Interviewer: This site on a DUF3892 domain-containing protein from Pseudomonadota mixes hydrophobic side chains with acidic and basic ones. How does a nanobody cover the former while accommodating the charges?

The target sequence: MAHPDFYVSAVKYNSDSSHIAKLRVHVVDQITGRFKSDTYRDLTRPEVIEMIEGKKTFITIVKKTDGGWGRGANLEITSVKTDYLKTVRDESTKDNLENLPTF

The starting nanobody: DVQLQESGGGLVQAGGSLRLSCAASGSIRWIRSRGWWRQAPGKEREFVARIDMFGDEDLADSVKGRFTISIDSAENTLALQMNRLKPEDTAVYYCFAKDRGRYWGQGTQVTVSS

Computed backbone of the complex, before any changes:
Amino acid sequence: MAHPDFYVSAVKYNSDSSHIAKLRVHVVDQITGRFKSDTYRDLTRPEVIEMIEGKKTFITIVKKTDGGWGRGANLEITSVKTDYLKTVRDESTKDNLENLPTF
Amino acid sequence: DVQLQESGGGLVQAGGSLRLSCAASGSIRWIRSRGWWRQAPGKEREFVARIDMFGDEDLADSVKGRFTISIDSAENTLALQMNRLKPEDTAVYYCFAKDRGRYWGQGTQVTVSS
């Protein structure tokens, strides 16, 4: 089982909050699966879409109350007239993009 | 699986310039790390330059100030601009990509005459 290419820890919405404008992205070490929480890039939604089209994988992470990180869900592109990002459906709302903190 | 194809090698006089290009089968912009290595006759392959997908560059000390690495997203190519070439720059130059795996091009010969 391969590690994802990136973790997503936070999102920024556009001015009227109708969609995600940017995502806070962390590089994942492909051997260990570890990441540095204080090292990140804030990428635009179109950039992340282009990366997913290029076979890069993204998984959401959410900081737990105990200080650890909970692993969320894969991102995928949903394209109905306009390309959007969504998390792969799961049973936990903590794993969805809409549950990530904003920046 | 990234396929890489170099071009731009050739013969040049010392002090001259060459520009190498490397075409990639996928989007070059988002390959995790890509760059150039070279191998002179009778020597081991050595690092020349690399640039990661966020634009952070690393160059070998022997080429700093003379070589420039860049990505052309519109052409989907990695480039190596080589200025003030010296005979010791003579080598086969290889495009290299590190993503989920490690991928090499076939190499292009650069020969710098005195």

Designer: Every structure and binding change here is computed rather than measured. Each step mutates the incumbent, the best nanobody so far, and the contact partners I name belong to the target.

Interviewer: What does Arg32Leu + Asp56Lys do?

Designer: Arg32, in CDR1, hydrogen-bonds to the backbone of target Val28 and rests against Gln30. Asp56, in CDR2, forms a salt bridge with target Arg41. Predicted binding is essentially unchanged, so the incumbent stays. No reliable pose emerges to explain why.

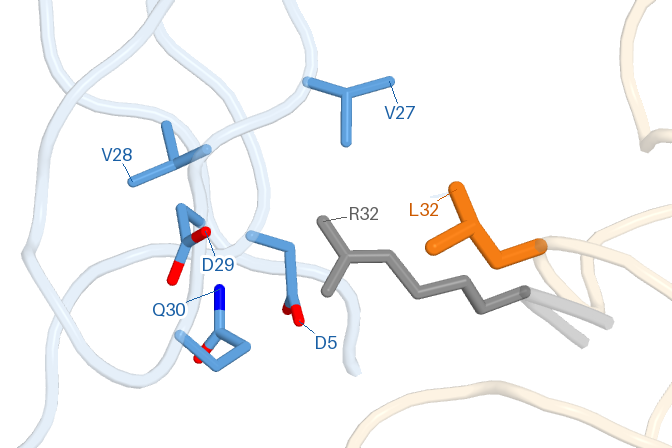
Arg32Leu, with the old side chain gray, the new one orange, and target residues including Val28 and Gln30 blue. In every panel, a dashed line is a polar contact in that particular model; some don't hold up in repeat predictions, and the text doesn't count them.

Interviewer: And Ser27Asp + Arg29Glu + Phe54Tyr?

Designer: In CDR1, Ser27 grazes target Glu50, while Arg29 pairs with Glu47 and Glu50. Phe54, in CDR2, lies against target Val27, Arg41 and Leu43. The modelled interface deteriorates. The pose is uncertain, but acids placed near two glutamates are plausibly repelled.

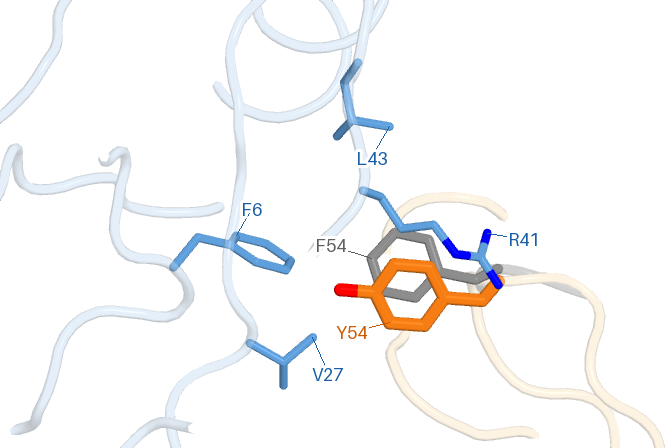
Phe54Tyr, overlaid on the incumbent's pose, near target Val27, Arg41 and Leu43.

Interviewer: How about Arg29His + Arg100Phe?

Designer: Arg29 holds those glutamates. Arg100, in CDR3, bridges to target Asp5 and hydrogen-bonds to Gln30, Thr57 and the His3 backbone. Predicted binding is weaker, perhaps because neither replacement offers a dependable positive charge.

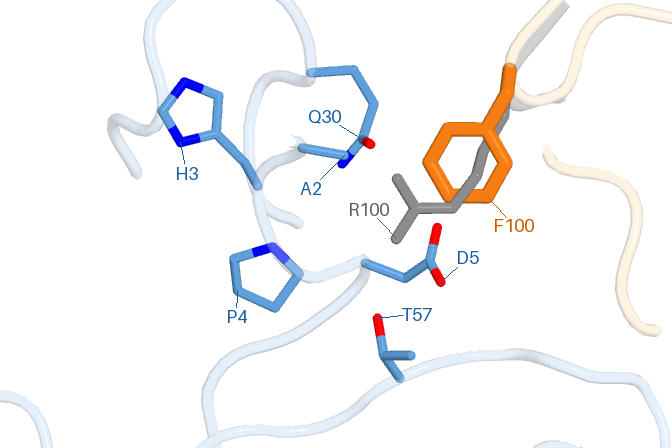
Arg100Phe, overlaid on the incumbent's pose, near target His3, Asp5, Gln30 and Thr57.

Interviewer: What comes of Arg32Trp + Phe54Asp + Arg100Asn?

Designer: These replace the binder's contacts with target Val28, the Val27 patch and Asp5, respectively. The modelled interface deteriorates. There is no trustworthy pose, though aspartate seems a poor substitute for a ring lying on hydrophobic side chains.

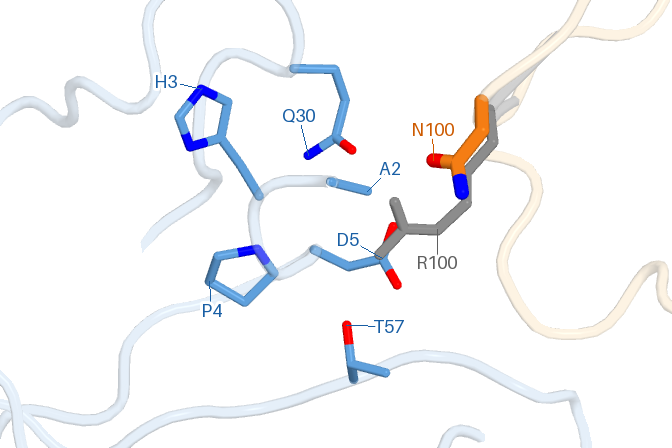
Arg100Asn, superimposed on the incumbent's pose, beside target His3, Asp5 and Thr57.

Interviewer: And Arg32Met + Phe54Asp + Asp99Gln?

Designer: Besides the contacts at target Val28 and Val27, this alters Asp99 in CDR3, which pairs with target Lys56. The prediction is weaker binding. Losing either the ring or the salt bridge could account for it.

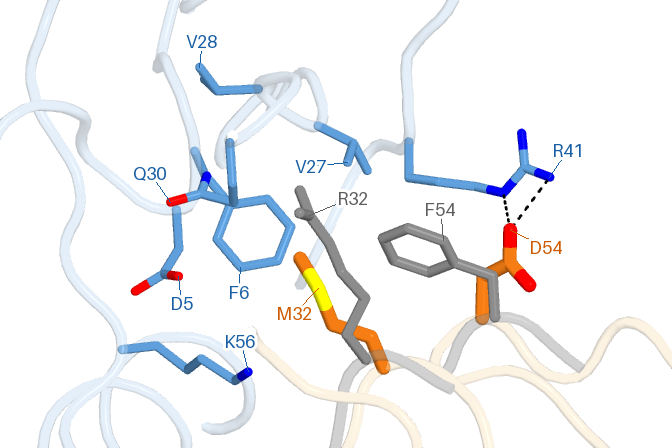
Arg32Met + Phe54Asp among target Phe6, Val27, Val28 and Arg41.

Interviewer: What about Ser27Arg + Arg32Asn + Asp99Gly?

Designer: Ser27 only brushes target Glu50, Arg32 reaches Val28 and Gln30, and Asp99 holds Lys56. Predicted binding is weaker. Glycine cannot keep that salt bridge and may loosen the loop, but its share of the loss is unknown.

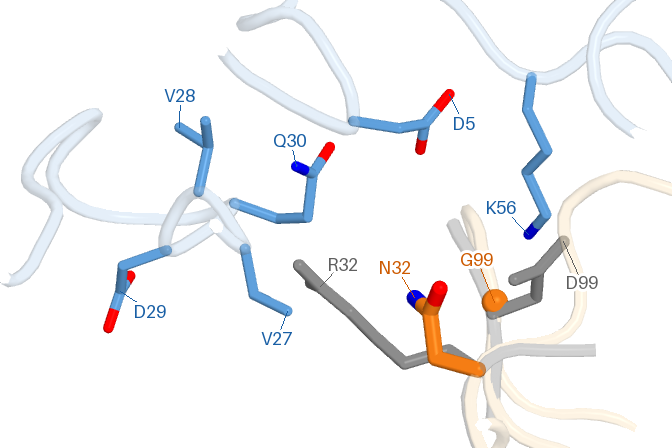
Arg32Asn + Asp99Gly, overlaid on the incumbent's pose, near target Val28, Gln30 and Lys56.

Interviewer: How does Arg34Ile + Asp52Asn + Arg100Ser fare?

Designer: Arg34 in CDR1 and Asp52 in CDR2 have no lasting target contact, whereas Arg100 has its polar network around Asp5. The modelled interface deteriorates. Serine is probably too short for that network, although the other mutations could disturb the loops.

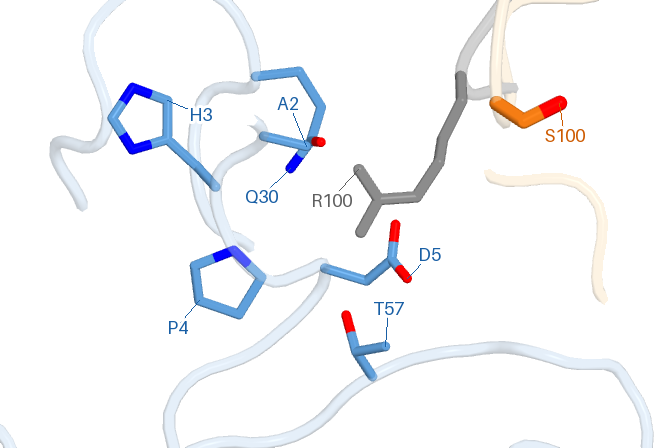
Arg100Ser beside target His3, Asp5, Gln30 and Thr57.

Interviewer: And Arg32Ile + Asp56Ser?

Designer: Arg32 touches target Val28 and Gln30, and Asp56 pairs with Arg41. The modelled interface improves, making this the incumbent. The pose shifts: Ile32 settles against target Asp5, Phe6 and Lys56, and Ser56 hydrogen-bonds to Lys36. Binder Phe54 gains target Val25, His26 and Tyr40, while Arg100 loses its bridge to Asp5. Better nonpolar packing may outweigh the lost charge pairs, but neither mutation can be credited alone.

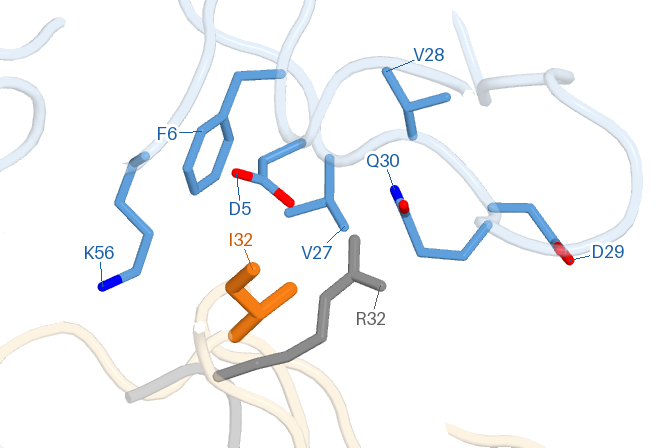
Arg32Ile among target Asp5, Phe6, Gln30 and Lys56.

Interviewer: What does Ile32Leu + Arg100Gln do?

Designer: Ile32 has those new contacts around target Phe6, and Arg100 now leans on Gly54 and Lys55. Predicted binding is far weaker. Without a dependable pose, the contacts do not explain so large a drop.

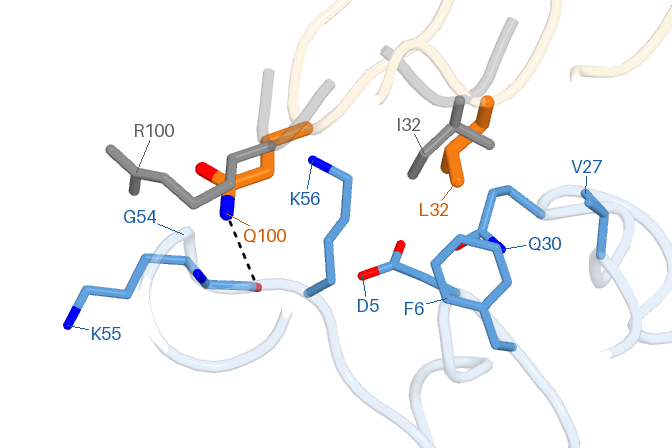
Ile32Leu + Arg100Gln near target Phe6, Gly54, Lys55 and Lys56.

Interviewer: How about Trp30Phe + Asp52Leu + Ser56Lys?

Designer: Trp30, in CDR1, lies on target Glu47, Glu50 and Met51, with a hydrogen bond to Glu50 and a backbone one to Lys56. Asp52 now touches target Val27, and Ser56 bonds to Lys36. The modelled interface deteriorates sharply. Phenylalanine lacks tryptophan's breadth and ring donor, and the new lysine may repel target Lys36; either could matter.

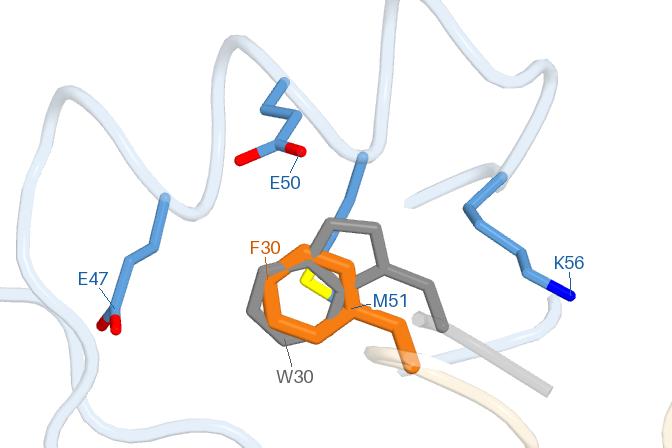
Trp30Phe beside target Glu47, Glu50, Met51 and Lys56.

Interviewer: And Trp30Tyr + Asp99Trp?

Designer: Trp30 covers the target helix around Glu50, and Asp99 pairs with Lys56. Binding is predicted to be much weaker. Tyrosine may fit the helix poorly, while tryptophan puts neutral bulk in place of a charge partner.

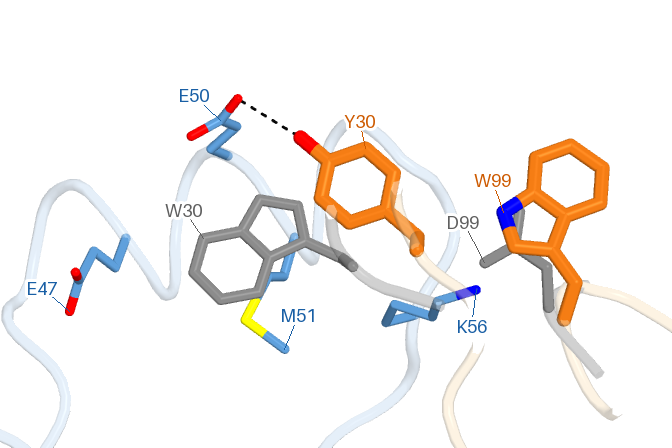
Trp30Tyr + Asp99Trp near target Glu47, Glu50, Met51 and Lys56.

Interviewer: What comes of Arg29Phe + Ile32Thr?

Designer: Arg29 bridges to target Glu50, and Ile32 sits against Asp5, Phe6 and Lys56. The modelled interface deteriorates greatly. The likely costs are a lost charge pair and a smaller, more polar side chain beside target Phe6.

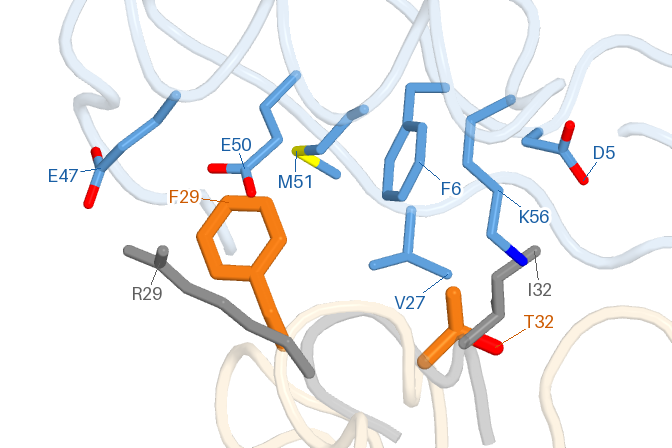
Arg29Phe + Ile32Thr among target Phe6, Glu47, Glu50 and Lys56.

Interviewer: What about Asp52Leu + Ser56Trp + Arg100Gln?

Designer: Asp52 meets target Val27, Ser56 bonds to Lys36, and Arg100 rests on Gly54 and Lys55. Predicted binding is far stronger, and this becomes the incumbent. Leu52 touches target Val27 and Asp29, Trp56 spreads across Asp29, Arg34, Phe35 and Lys36, and Gln100 lies against Lys55 and hydrogen-bonds to its backbone.

Elsewhere, binder Arg50 gains a salt bridge with target Asp29, Trp30 reaches Leu43, and Met53 reaches Val27. Binder Phe54 leaves Val27, and Lys98 loses a bridge to Asp5. The broad indole plausibly buries surface that serine cannot reach, though its effect is not isolated. Both accompanying mutations appear in earlier losing steps, so context seems to matter.

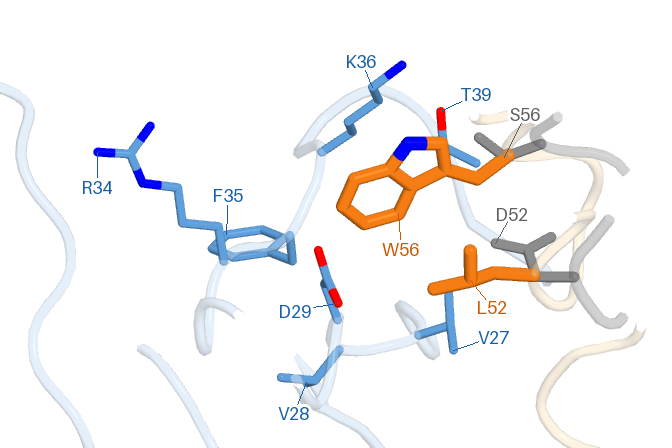
Asp52Leu + Ser56Trp beside target Val27, Asp29, Arg34, Phe35 and Lys36.

Interviewer: How does Ile28Thr + Ile32Leu + Trp56Asp fare?

Designer: Ile28, in CDR1, has no persistent contact, Ile32 touches target Asp5 and Lys56, and Trp56 covers the patch around Phe35. The modelled interface deteriorates. Thr28 stays uninvolved and Leu32 adds target Phe6, but Asp56 keeps only Lys36. Binder Trp30 and Met53 lose their recent gains, while Arg50 picks up target Ile31 and Phe54 regains Val27. The missing indole is the likeliest cause.

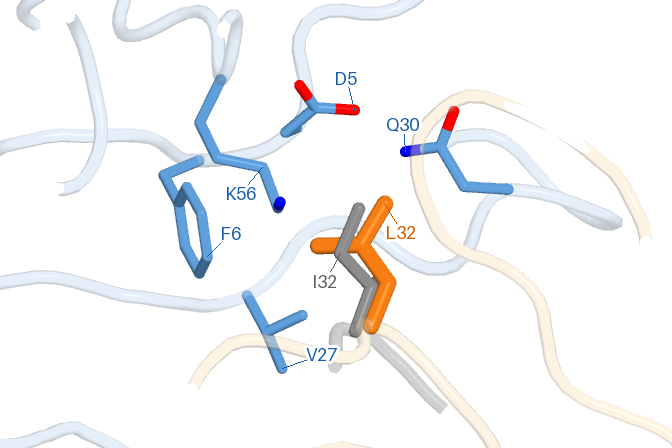
Ile32Leu near target Asp5, Phe6 and Lys56.

Interviewer: And Arg29Glu + Leu52Pro + Phe54Ser?

Designer: Arg29 pairs with target Glu47 and Glu50, Leu52 meets Val27 and Asp29, and Phe54 nestles among Phe6, Val25, His26, Tyr40 and Arg41. Predicted binding is far weaker. No pose is secure, but charge reversal, a constrained backbone and a lost ring could each contribute.

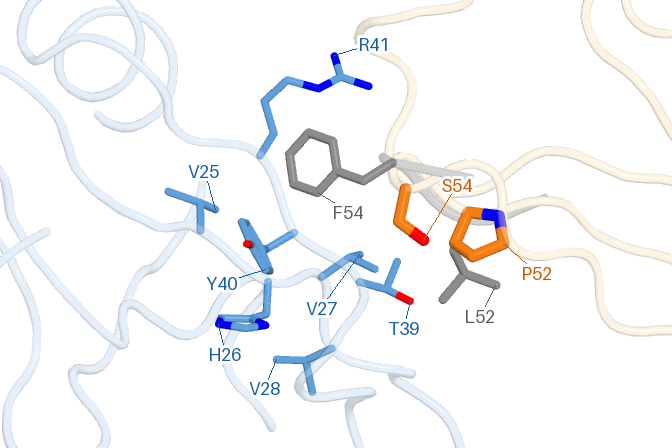
Leu52Pro + Phe54Ser, overlaid on the incumbent's pose, near target Val25, Val27, Tyr40 and Arg41.

Interviewer: What does Trp30Tyr + Ile32Trp do?

Designer: Trp30 spans target Leu43, Glu47, Glu50 and Met51, while Ile32 touches Asp5 and Lys56. The modelled interface deteriorates severely. Tyrosine may cover too little of the helix, and the new tryptophan may crowd its neighbours.

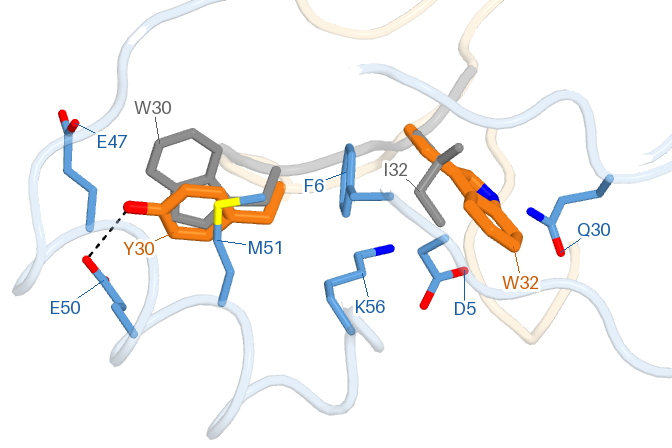
Trp30Tyr + Ile32Trp among target Phe6, Glu50, Met51 and Lys56.

Interviewer: How about Ile32Leu + Met53Ile?

Designer: Ile32 contacts target Asp5 and Lys56, and Met53, in CDR2, lies on Phe6 and Val27. Predicted binding is stronger, giving a new incumbent. Leu32 adds target Phe6 and Ile53 keeps methionine's partners, while Trp30 loses its packing against Glu50 but retains the hydrogen bond. The pair may fit more snugly around target Phe6. Since Ile32Leu also occurs in losing steps, leucine alone is not shown to help.

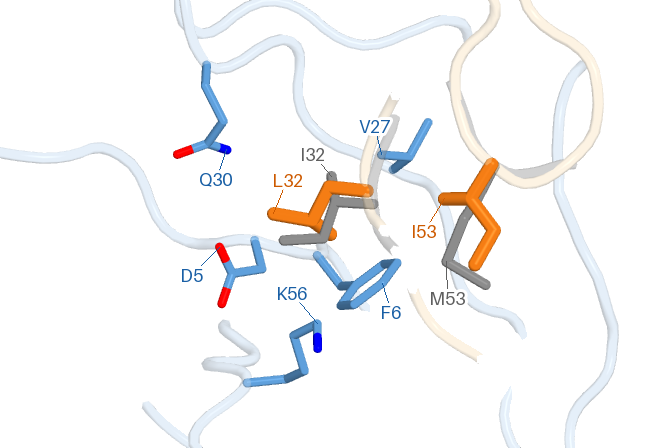
Ile32Leu + Met53Ile beside target Asp5, Phe6, Val27 and Lys56.

Interviewer: Which design is best overall?

Designer: That one, carrying Arg32Leu + Asp52Leu + Met53Ile + Asp56Trp + Arg100Gln relative to the start. Its predicted binding is far stronger than the starting nanobody's, with moderate confidence in the modelled interface.

Its sequence: DVQLQESGGGLVQAGGSLRLSCAASGSIRWILSRGWWRQAPGKEREFVARILIFGWEDLADSVKGRFTISIDSAENTLALQMNRLKPEDTAVYYCFAKDQGRYWGQGTQVTVSS

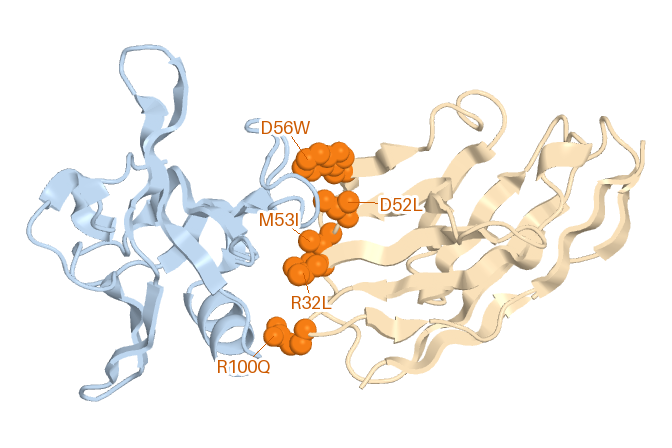
The final complex, with the target pale blue, the binder pale orange and side chains that differ from the start as orange spheres.

Interviewer: So what does this target want from a binder?

Designer: The predictions favor hydrophobic packing flanked by matched charges. On the binder, that means aliphatic side chains at 32, 52 and 53 around target Phe6 and Val27, and Phe54 against target Val25, Tyr40 and Arg41. Tryptophan suits both position 30, on the helix, and position 56, across target Arg34 to Lys36.

For polar contacts, they favor binder Arg29 facing target Glu47 and Glu50, Arg50 facing Asp29, Asp99 facing Lys56, and Gln100 bonding to the Lys55 backbone.

They disfavor designs that shrink Trp30, replace Phe54, remove the charge at 29 or 99, or trade Trp56 for an acid. Every step combines mutations, so each of these preferences remains an inference.